# An antibody Fv against a Bacillus cereus group DUF2314 protein

How does an antibody hold a surface that is both oily and charged? This site on a DUF2314 domain-containing protein from the Bacillus cereus group mixes aromatic, aliphatic and basic side chains on its strands with acid-rich loops. Covering nonpolar groups releases water, but covering a charge is costly unless it finds a partner.

Target sequence: MYTLVDGLMQNKLHPETFEIPTKEELSSLRNGKIVKLGFEEEGKLTERMWVSIVEVGSDRSEFKGVLDNIPAQLDTVKYQDVIEFEAKNILAIFED

Starting Fv: VH: EVQLQQSGADLVKPGASVKLSCTASGFTFINSFIHWVKQRPEQGLEWIGRIWIIKGKIKYDPKFQGKATITTDTSSNTAYLQLSSLTSEDTAVYYCASELDTRPPPLEYWGQGTSVTVSS VL: DIQMTQSPASLSASVGETVTITCRASGNVGFDFAWYQQKQGKSPQLLVYSKSSLADGVPSRFSGSGSGTQYSLKINSLQPEDFGSYYCQHSKRSPYTFGGGTKLEIK

The two are predicted to dock like this:
Amino acid sequence: MYTLVDGLMQNKLHPETFEIPTKEELSSLRNGKIVKLGFEEEGKLTERMWVSIVEVGSDRSEFKGVLDNIPAQLDTVKYQDVIEFEAKNILAIFED
Amino acid sequence: EVQLQQSGADLVKPGASVKLSCTASGFTFINSFIHWVKQRPEQGLEWIGRIWIIKGKIKYDPKFQGKATITTDTSSNTAYLQLSSLTSEDTAVYYCASELDTRPPPLEYWGQGTSVTVSS
Amino acid sequence: DIQMTQSPASLSASVGETVTITCRASGNVGFDFAWYQQKQGKSPQLLVYSKSSLADGVPSRFSGSGSGTQYSLKINSLQPEDFGSYYCQHSKRSPYTFGGGTKLEIK
């Protein structure tokens, strides 16, 4: 069973080396935006993978997206799975 | 072991085209971004463009729009850079570099470079 | 587009000295900033990513710092193997431009 990295917590612990999006950047998220999440399984390296947003919760605190990467080691999540996540889980926003 | 193996040197005539290759091994090619970088003799590095392979999303520096075309063949883990309408300004070493698939370091792995010489 | 202004263009220093190379970005790049070293006749190699994180195998005498638009690479106690060219790059948004480079010559 995978879990998602809490980016807000990691930023608090490592503010000089662990960047997360600002509240302003998060407020601009909408369907079609692509975000990076950290996926963890016990005994495996964290995989930071891209997720395309398909649903934004009414208060912009909860999201659904589709996984756009093929996991290298993780067994409990796969390419194209629907991922439910919170704003705190967003590690980066893809910028073209 | 991560490797980006580039094609050999080319000597080409003005007005022709050339297609350079970059074959990857040791990582999940389809998850990665492949970047192309130009370095003219005695000059600095110029970013040409990149492709996010799984999504097929390509970006170019505007200076290379129309000059460079990035393509891939996922069955052979190979990215290509085609340069068209060659001039002496295109004489350079061309590098491919990978932005790691799901890890944060940019351009961690570099190919050995391919020398292109455009002679009149 | 974000432009990277790197200085100095060239620098001579003795073994054991400390040098600093700077880059200024024309727009805010945050953590989307890296330093590369290129030795004569070789491909570039990543030194620093996310503005201050050292790439694997890079000696601790190298350090990156900065924020927003102003970034520095510091090399403490220069060694003979540090001679070469150094480039900064941003990855905030396309095009991901490089700085003009700094050629470091060891006296």

Every structure here, and every gain, loss or tie, is a computational estimate. Numbering is sequential along each chain. Antibody residues are marked heavy or light, and unmarked residues belong to the target. Each round mutates the incumbent, the best design so far.

## Round 1: heavy W52R + heavy T102Y

Heavy W52, in CDR-H2, lies against I34, W50 and F94. Heavy T102, in CDR-H3, rests on R48, and their backbones share a hydrogen bond. With both replaced, computed binding is about level, and the starting design stays.

The arginine forms salt bridges with D68 and D96, while the tyrosine only grazes K36 and R48. Heavy R103 gains a salt bridge to E19, and heavy K59 leaves D96. New ion pairs may offset the lost packing.

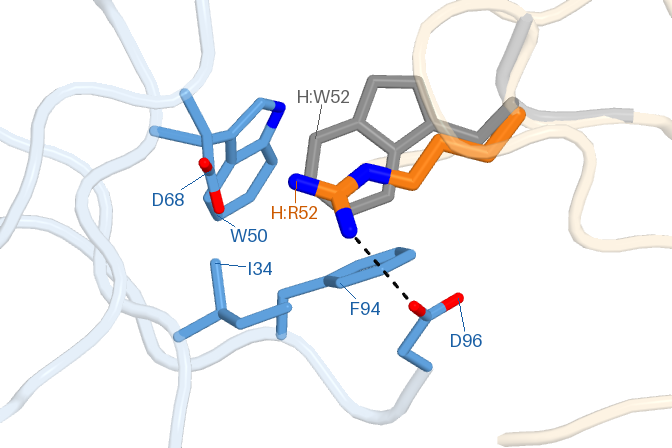
Heavy W52R beside I34, W50, D68, F94 and D96, with the old side chain gray, the new one orange and target residues blue. Dashes in these pictures mark polar contacts in a single prediction; the text follows the consensus of the predictions, so the two can differ.

## Round 2: heavy T102S

Serine removes a methyl group from the threonine that touches R48. The variant is about as likely to bind, by the model, and is not kept.

The backbone hydrogen bond disappears and contact with R48 fades, while heavy F33 picks up W50. The threonine's contacts seem dispensable.

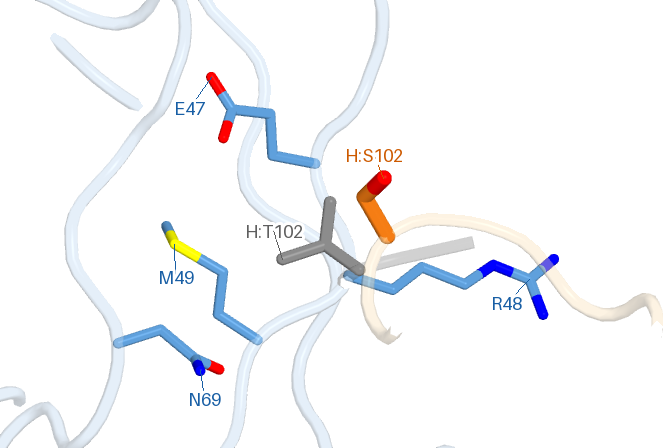
Heavy T102S with E47, R48, M49 and N69.

## Round 3: heavy W52V

Valine takes the place of the indole that covers I34, W50 and F94. Computed binding goes down sharply, and the mutation is dropped.

The model cannot place this antibody with confidence, so new contacts are unknown. Valine probably is too short to cover the patch or to reach the acids as arginine does.

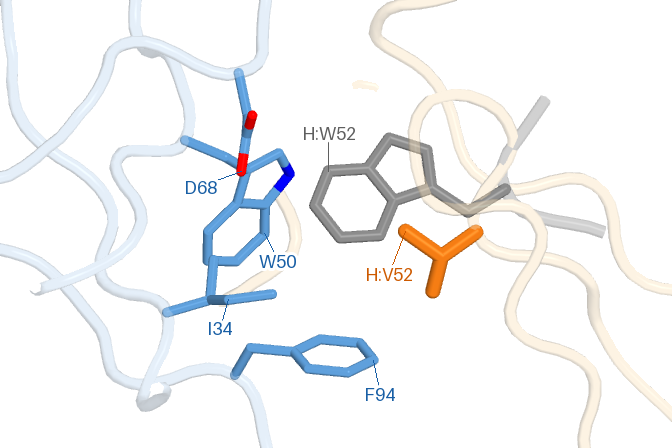
Heavy W52V with I34, W50, D68 and F94.

## Round 4: heavy T102I

The threonine against R48 now becomes larger and wholly nonpolar. This is predicted to leave binding essentially unchanged, and the incumbent stands.

Isoleucine merely brushes K36, and heavy F33 again gains W50. Like serine, it makes little contact, which suggests a permissive position.

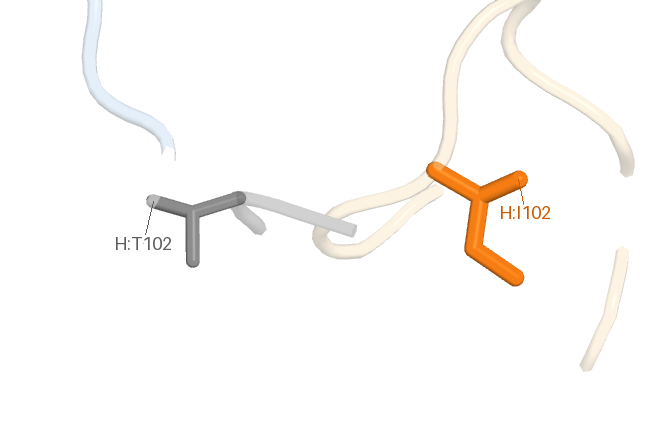
Heavy T102I, with the old binder laid onto the new pose and no target residue near enough to draw.

## Round 5: heavy N31D + heavy R50T

Heavy N31, in CDR-H1, sits against N69 and I70, hydrogen bonding to N69 and the I70 backbone. Heavy R50 forms a salt bridge with D96. The double mutant is neither a better nor a poorer predicted binder, and is set aside.

Aspartate, similar in shape, preserves the asparagine's contacts, but threonine has no lasting partner. Heavy K59 gains a hydrogen bond to the E95 backbone, and heavy I30 leaves I70. The salt bridge appears expendable.

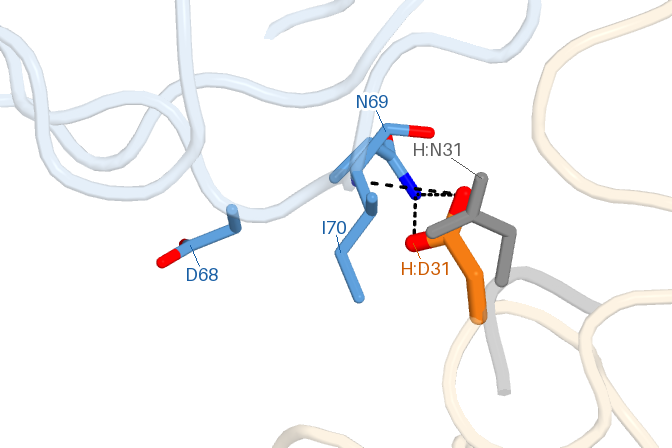
Heavy N31D with D68, N69 and I70.

## Round 6: heavy N31D + heavy K59G

The same change beside N69 and I70 accompanies removal of the lysine lying against D96. Computed binding holds steady, so nothing carries forward.

Aspartate keeps N69 but loses I70, as does heavy I30, and glycine makes no stable contact. Heavy K57 now meets I34 and pairs with D96, and heavy K55 hydrogen bonds to S52. Neighboring lysines may substitute for one another.

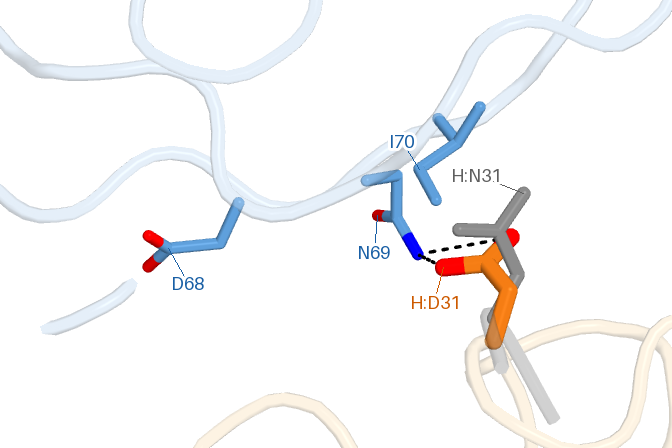
Heavy N31D near D68, N69 and I70.

## Round 7: heavy T28I + light F31I

Heavy T28, in CDR-H1, just reaches A72. Light F31, in CDR-L1, lies along E16, T17 and E19, with a backbone hydrogen bond to E19. The pair is predicted to improve binding and becomes the incumbent.

Heavy I28 nestles against I70 and A72, while light I31 keeps only its packing with T17 and E19. Heavy K57 gains F94, and heavy R50 loses its salt bridge. Added nonpolar contact at heavy 28 is a plausible cause, though neither mutation is tested alone.

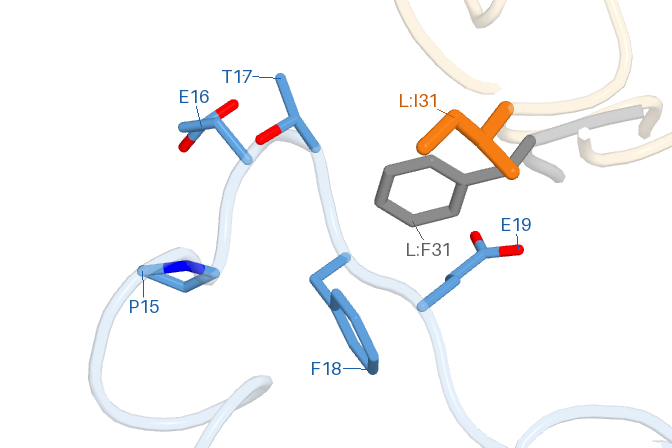
Light F31I along the target loop from P15 to E19.

## Round 8: light I31F + light F33L

Light I31, touching T17 and E19, reverts to phenylalanine, and light F33, which has no steady contact, becomes leucine. Computed binding scarcely moves, and the incumbent remains.

The ring recovers E16, while the leucine stays off the target. Light 31 apparently accepts either side chain, which points tentatively to heavy T28I for the previous gain.

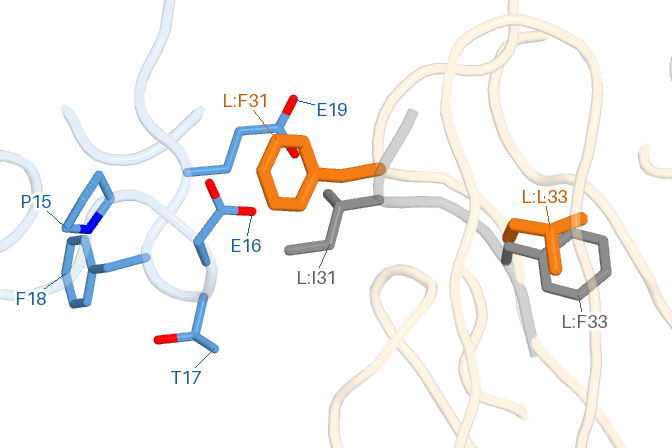
Light I31F + light F33L with target residues P15 to E19.

## Round 9: heavy F33V + heavy R103M

Heavy F33 rests against F94, and heavy R103, in CDR-H3, skims L91 and A92. The variant is less likely to bind, by the model, and is discarded.

Valine has no consistent contact, and methionine settles on L45 instead. Losing aromatic packing on F94 may be the cost, but the two effects cannot be separated.

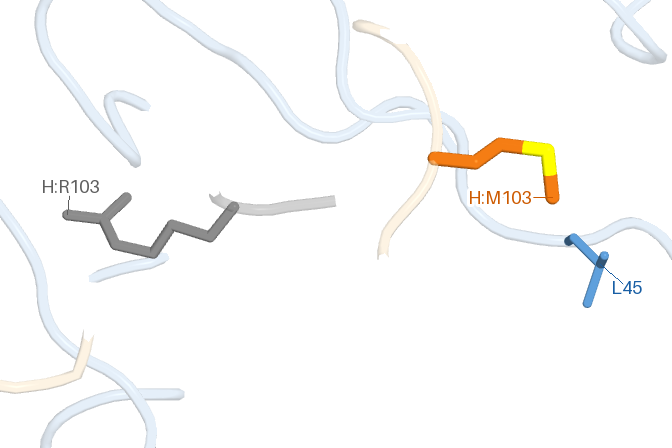
Heavy R103M with L45, the old binder laid onto the new pose.

## Round 10: heavy R103I

The arginine at the fringe of L91 and A92 now changes alone. Computed binding goes up, and this design takes over.

Isoleucine fits against K36, R48 and L91. Lysine and arginine have hydrocarbon stems, so a nonpolar group can lie along them. Removing a positive charge near these bases may also help.

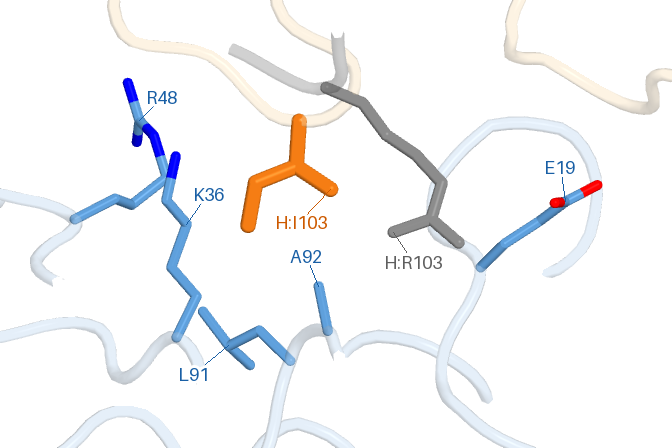
Heavy R103I among E19, K36, R48, L91 and A92.

## Round 11: heavy T102V + light R93W

In this incumbent, heavy T102 only grazes K36 and R48, and light R93, in CDR-L3, grazes E95. The result is a much poorer predicted binder and is rejected.

Valine brushes R48, and tryptophan lies against E95. Because heavy 102 tolerated earlier changes, suspicion falls on light R93W, which puts a bulky neutral ring beside an acid.

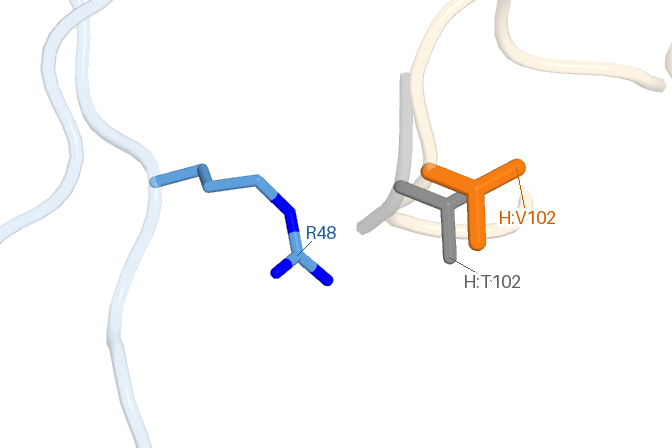
Heavy T102V with R48.

## Round 12: light G30M + light R93K

Light G30, in CDR-L1, makes marginal contact with E19, as light R93 does with E95. These mutations are predicted to impair binding and are not adopted.

Methionine leans on E19, and lysine has no stable contact. Retaining the charge does not suffice in this pair. The loop may need glycine's flexibility or arginine's reach.

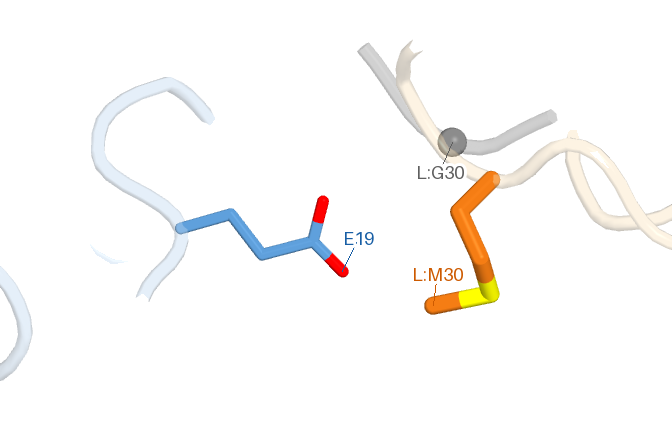
Light G30M with E19.

## Round 13: light G30I + light K92L

Light G30 is near E19, and light K92, in CDR-L3, now just touches E95. By the model, the variant is far less likely to bind, so the incumbent holds.

Isoleucine finds no steady partner, leucine skims E95, and heavy I103 loses R48 and L91. That distant loss suggests a shifted pose, although either mutation could be responsible.

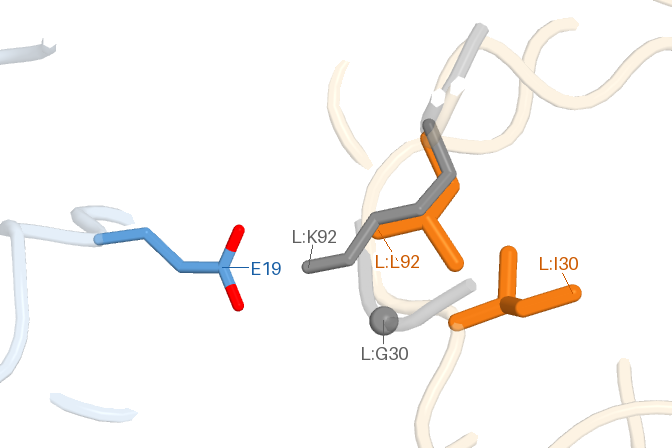
Light G30I + light K92L with E19.

## Round 14: heavy K57Y + light K51N

Heavy K57 lies on F94 and pairs with D96. Light K51, in CDR-L2, forms a salt bridge with E16 and a hydrogen bond to its backbone. Computed binding goes down, and both lysines stay.

Tyrosine keeps F94, but asparagine hardly reaches E16. Light I31 regains its backbone bond to E19, which apparently cannot repay the lost ion pairs.

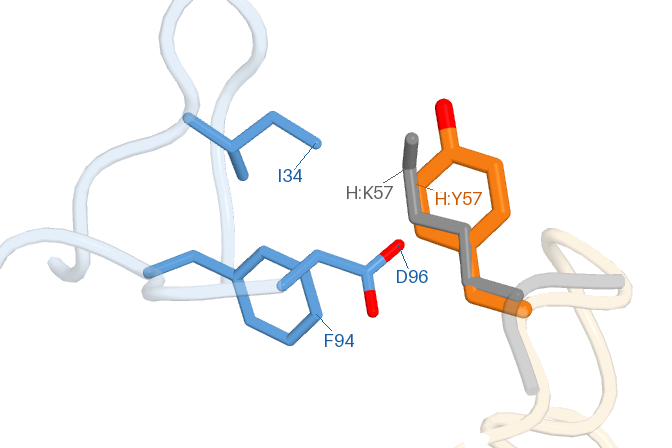
Heavy K57Y with I34, F94 and D96.

## Round 15: heavy I103G

Glycine removes the side chain set against K36, R48 and L91. This design is a poorer predicted binder and is dropped.

The position loses steady contact and heavy F33 leaves W50, although heavy D101 gains a hydrogen bond to N69. Isoleucine thus seems to contribute packing, beyond simply lacking a charge.

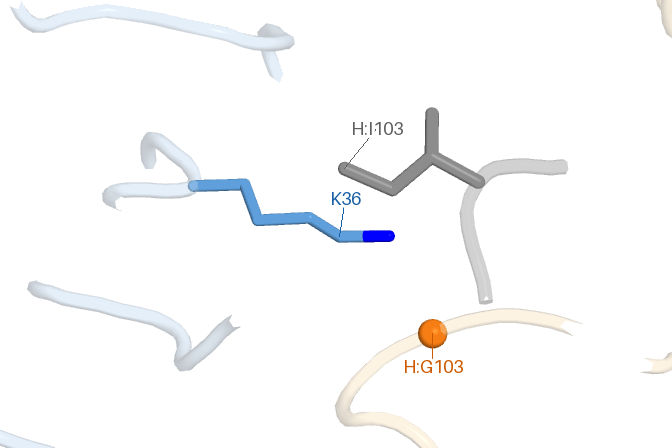
Heavy I103G with K36, the old binder laid onto the new pose.

## Round 16: light D32H + light Y96T

Neither light D32, in CDR-L1, nor light Y96, in CDR-L3, steadily touches the target, though the aspartate lay near E19 in the starting design. The variant is more likely to bind, by the model, and becomes the incumbent.

Histidine grazes E19, threonine stays off the target, and light I31 hydrogen bonds through its backbone to E19. Relief of repulsion between acids is plausible, but the contacts explain little.

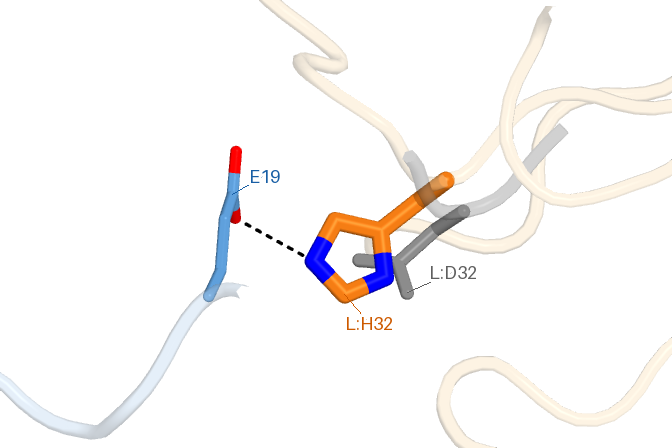
Light D32H with E19.

## Round 17: heavy I54M + light T96W

Heavy I54, in CDR-H2, rests on Y79, while light T96 has no lasting contact. Together the mutations are predicted to improve binding, and both are kept.

Methionine spans D68, N69 and Y79, and heavy W52 gains D68. The new tryptophan stays off the target, but light S94 now hydrogen bonds to E95. A salt bridge from heavy R50 to D96, which comes and goes between models, is lost. Methionine's flexible reach may help, as may reshaping of CDR-L3.

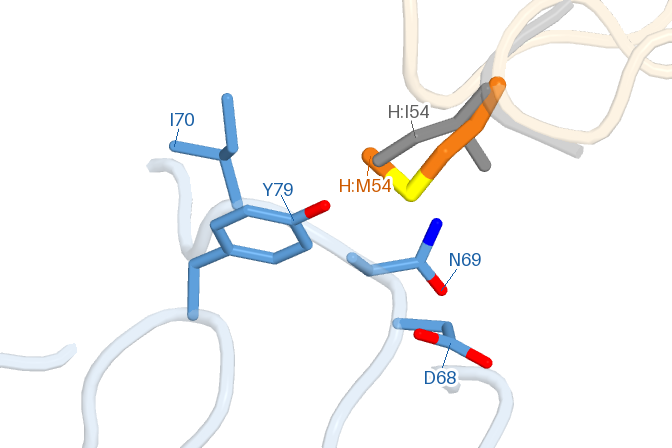
Heavy I54M with D68, N69, I70 and Y79.

## The resulting design

The design from round 17 is the best overall, a far better predicted binder than the start, with a confidently modelled interface. It carries heavy T28I + I54M + R103I and light F31I + D32H + Y96W.

Final Fv: VH: EVQLQQSGADLVKPGASVKLSCTASGFIFINSFIHWVKQRPEQGLEWIGRIWIMKGKIKYDPKFQGKATITTDTSSNTAYLQLSSLTSEDTAVYYCASELDTIPPPLEYWGQGTSVTVSS VL: DIQMTQSPASLSASVGETVTITCRASGNVGIHFAWYQQKQGKSPQLLVYSKSSLADGVPSRFSGSGSGTQYSLKINSLQPEDFGSYYCQHSKRSPWTFGGGTKLEIK

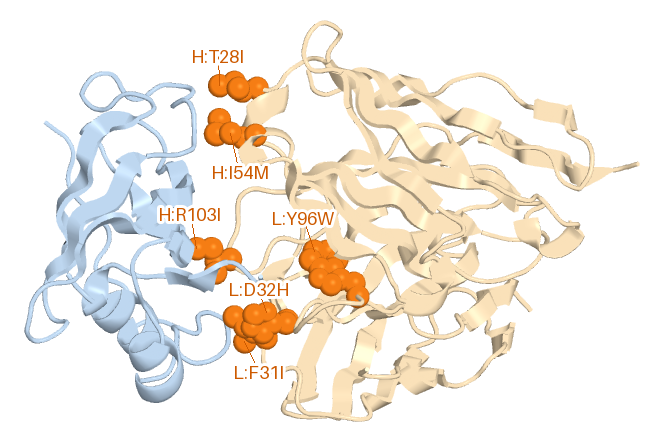
The final complex, with the target pale blue, the binder pale orange and side chains that differ from the start as orange spheres.

## What this target wants

The predictions favor nonpolar cover on the strands. The clearest evidence is for a large side chain at heavy 52, where tryptophan covers I34, W50 and F94, and for isoleucine at heavy 103, against K36, R48 and L91. Heavy F33 adds aromatic contact with W50 and F94.

Along the loop from D68 to A72, the favored design places isoleucine at heavy 28, a hydrogen-bonding residue at heavy 31 and methionine at heavy 54, though the evidence here comes from paired mutations. Charges meet partners around this packing: heavy K55 with D68, light K51 with E16, and heavy D101 with R48. Light I31 and light S94 hydrogen bond to E19 and E95. Heavy 102 appears comparatively free to vary.

The predictions argue against shrinking heavy 52 or heavy 103. With less certainty, they also discourage an acid at light 32, bulk at light 30, replacing light K92 or light R93, and removing heavy K57 and light K51 together.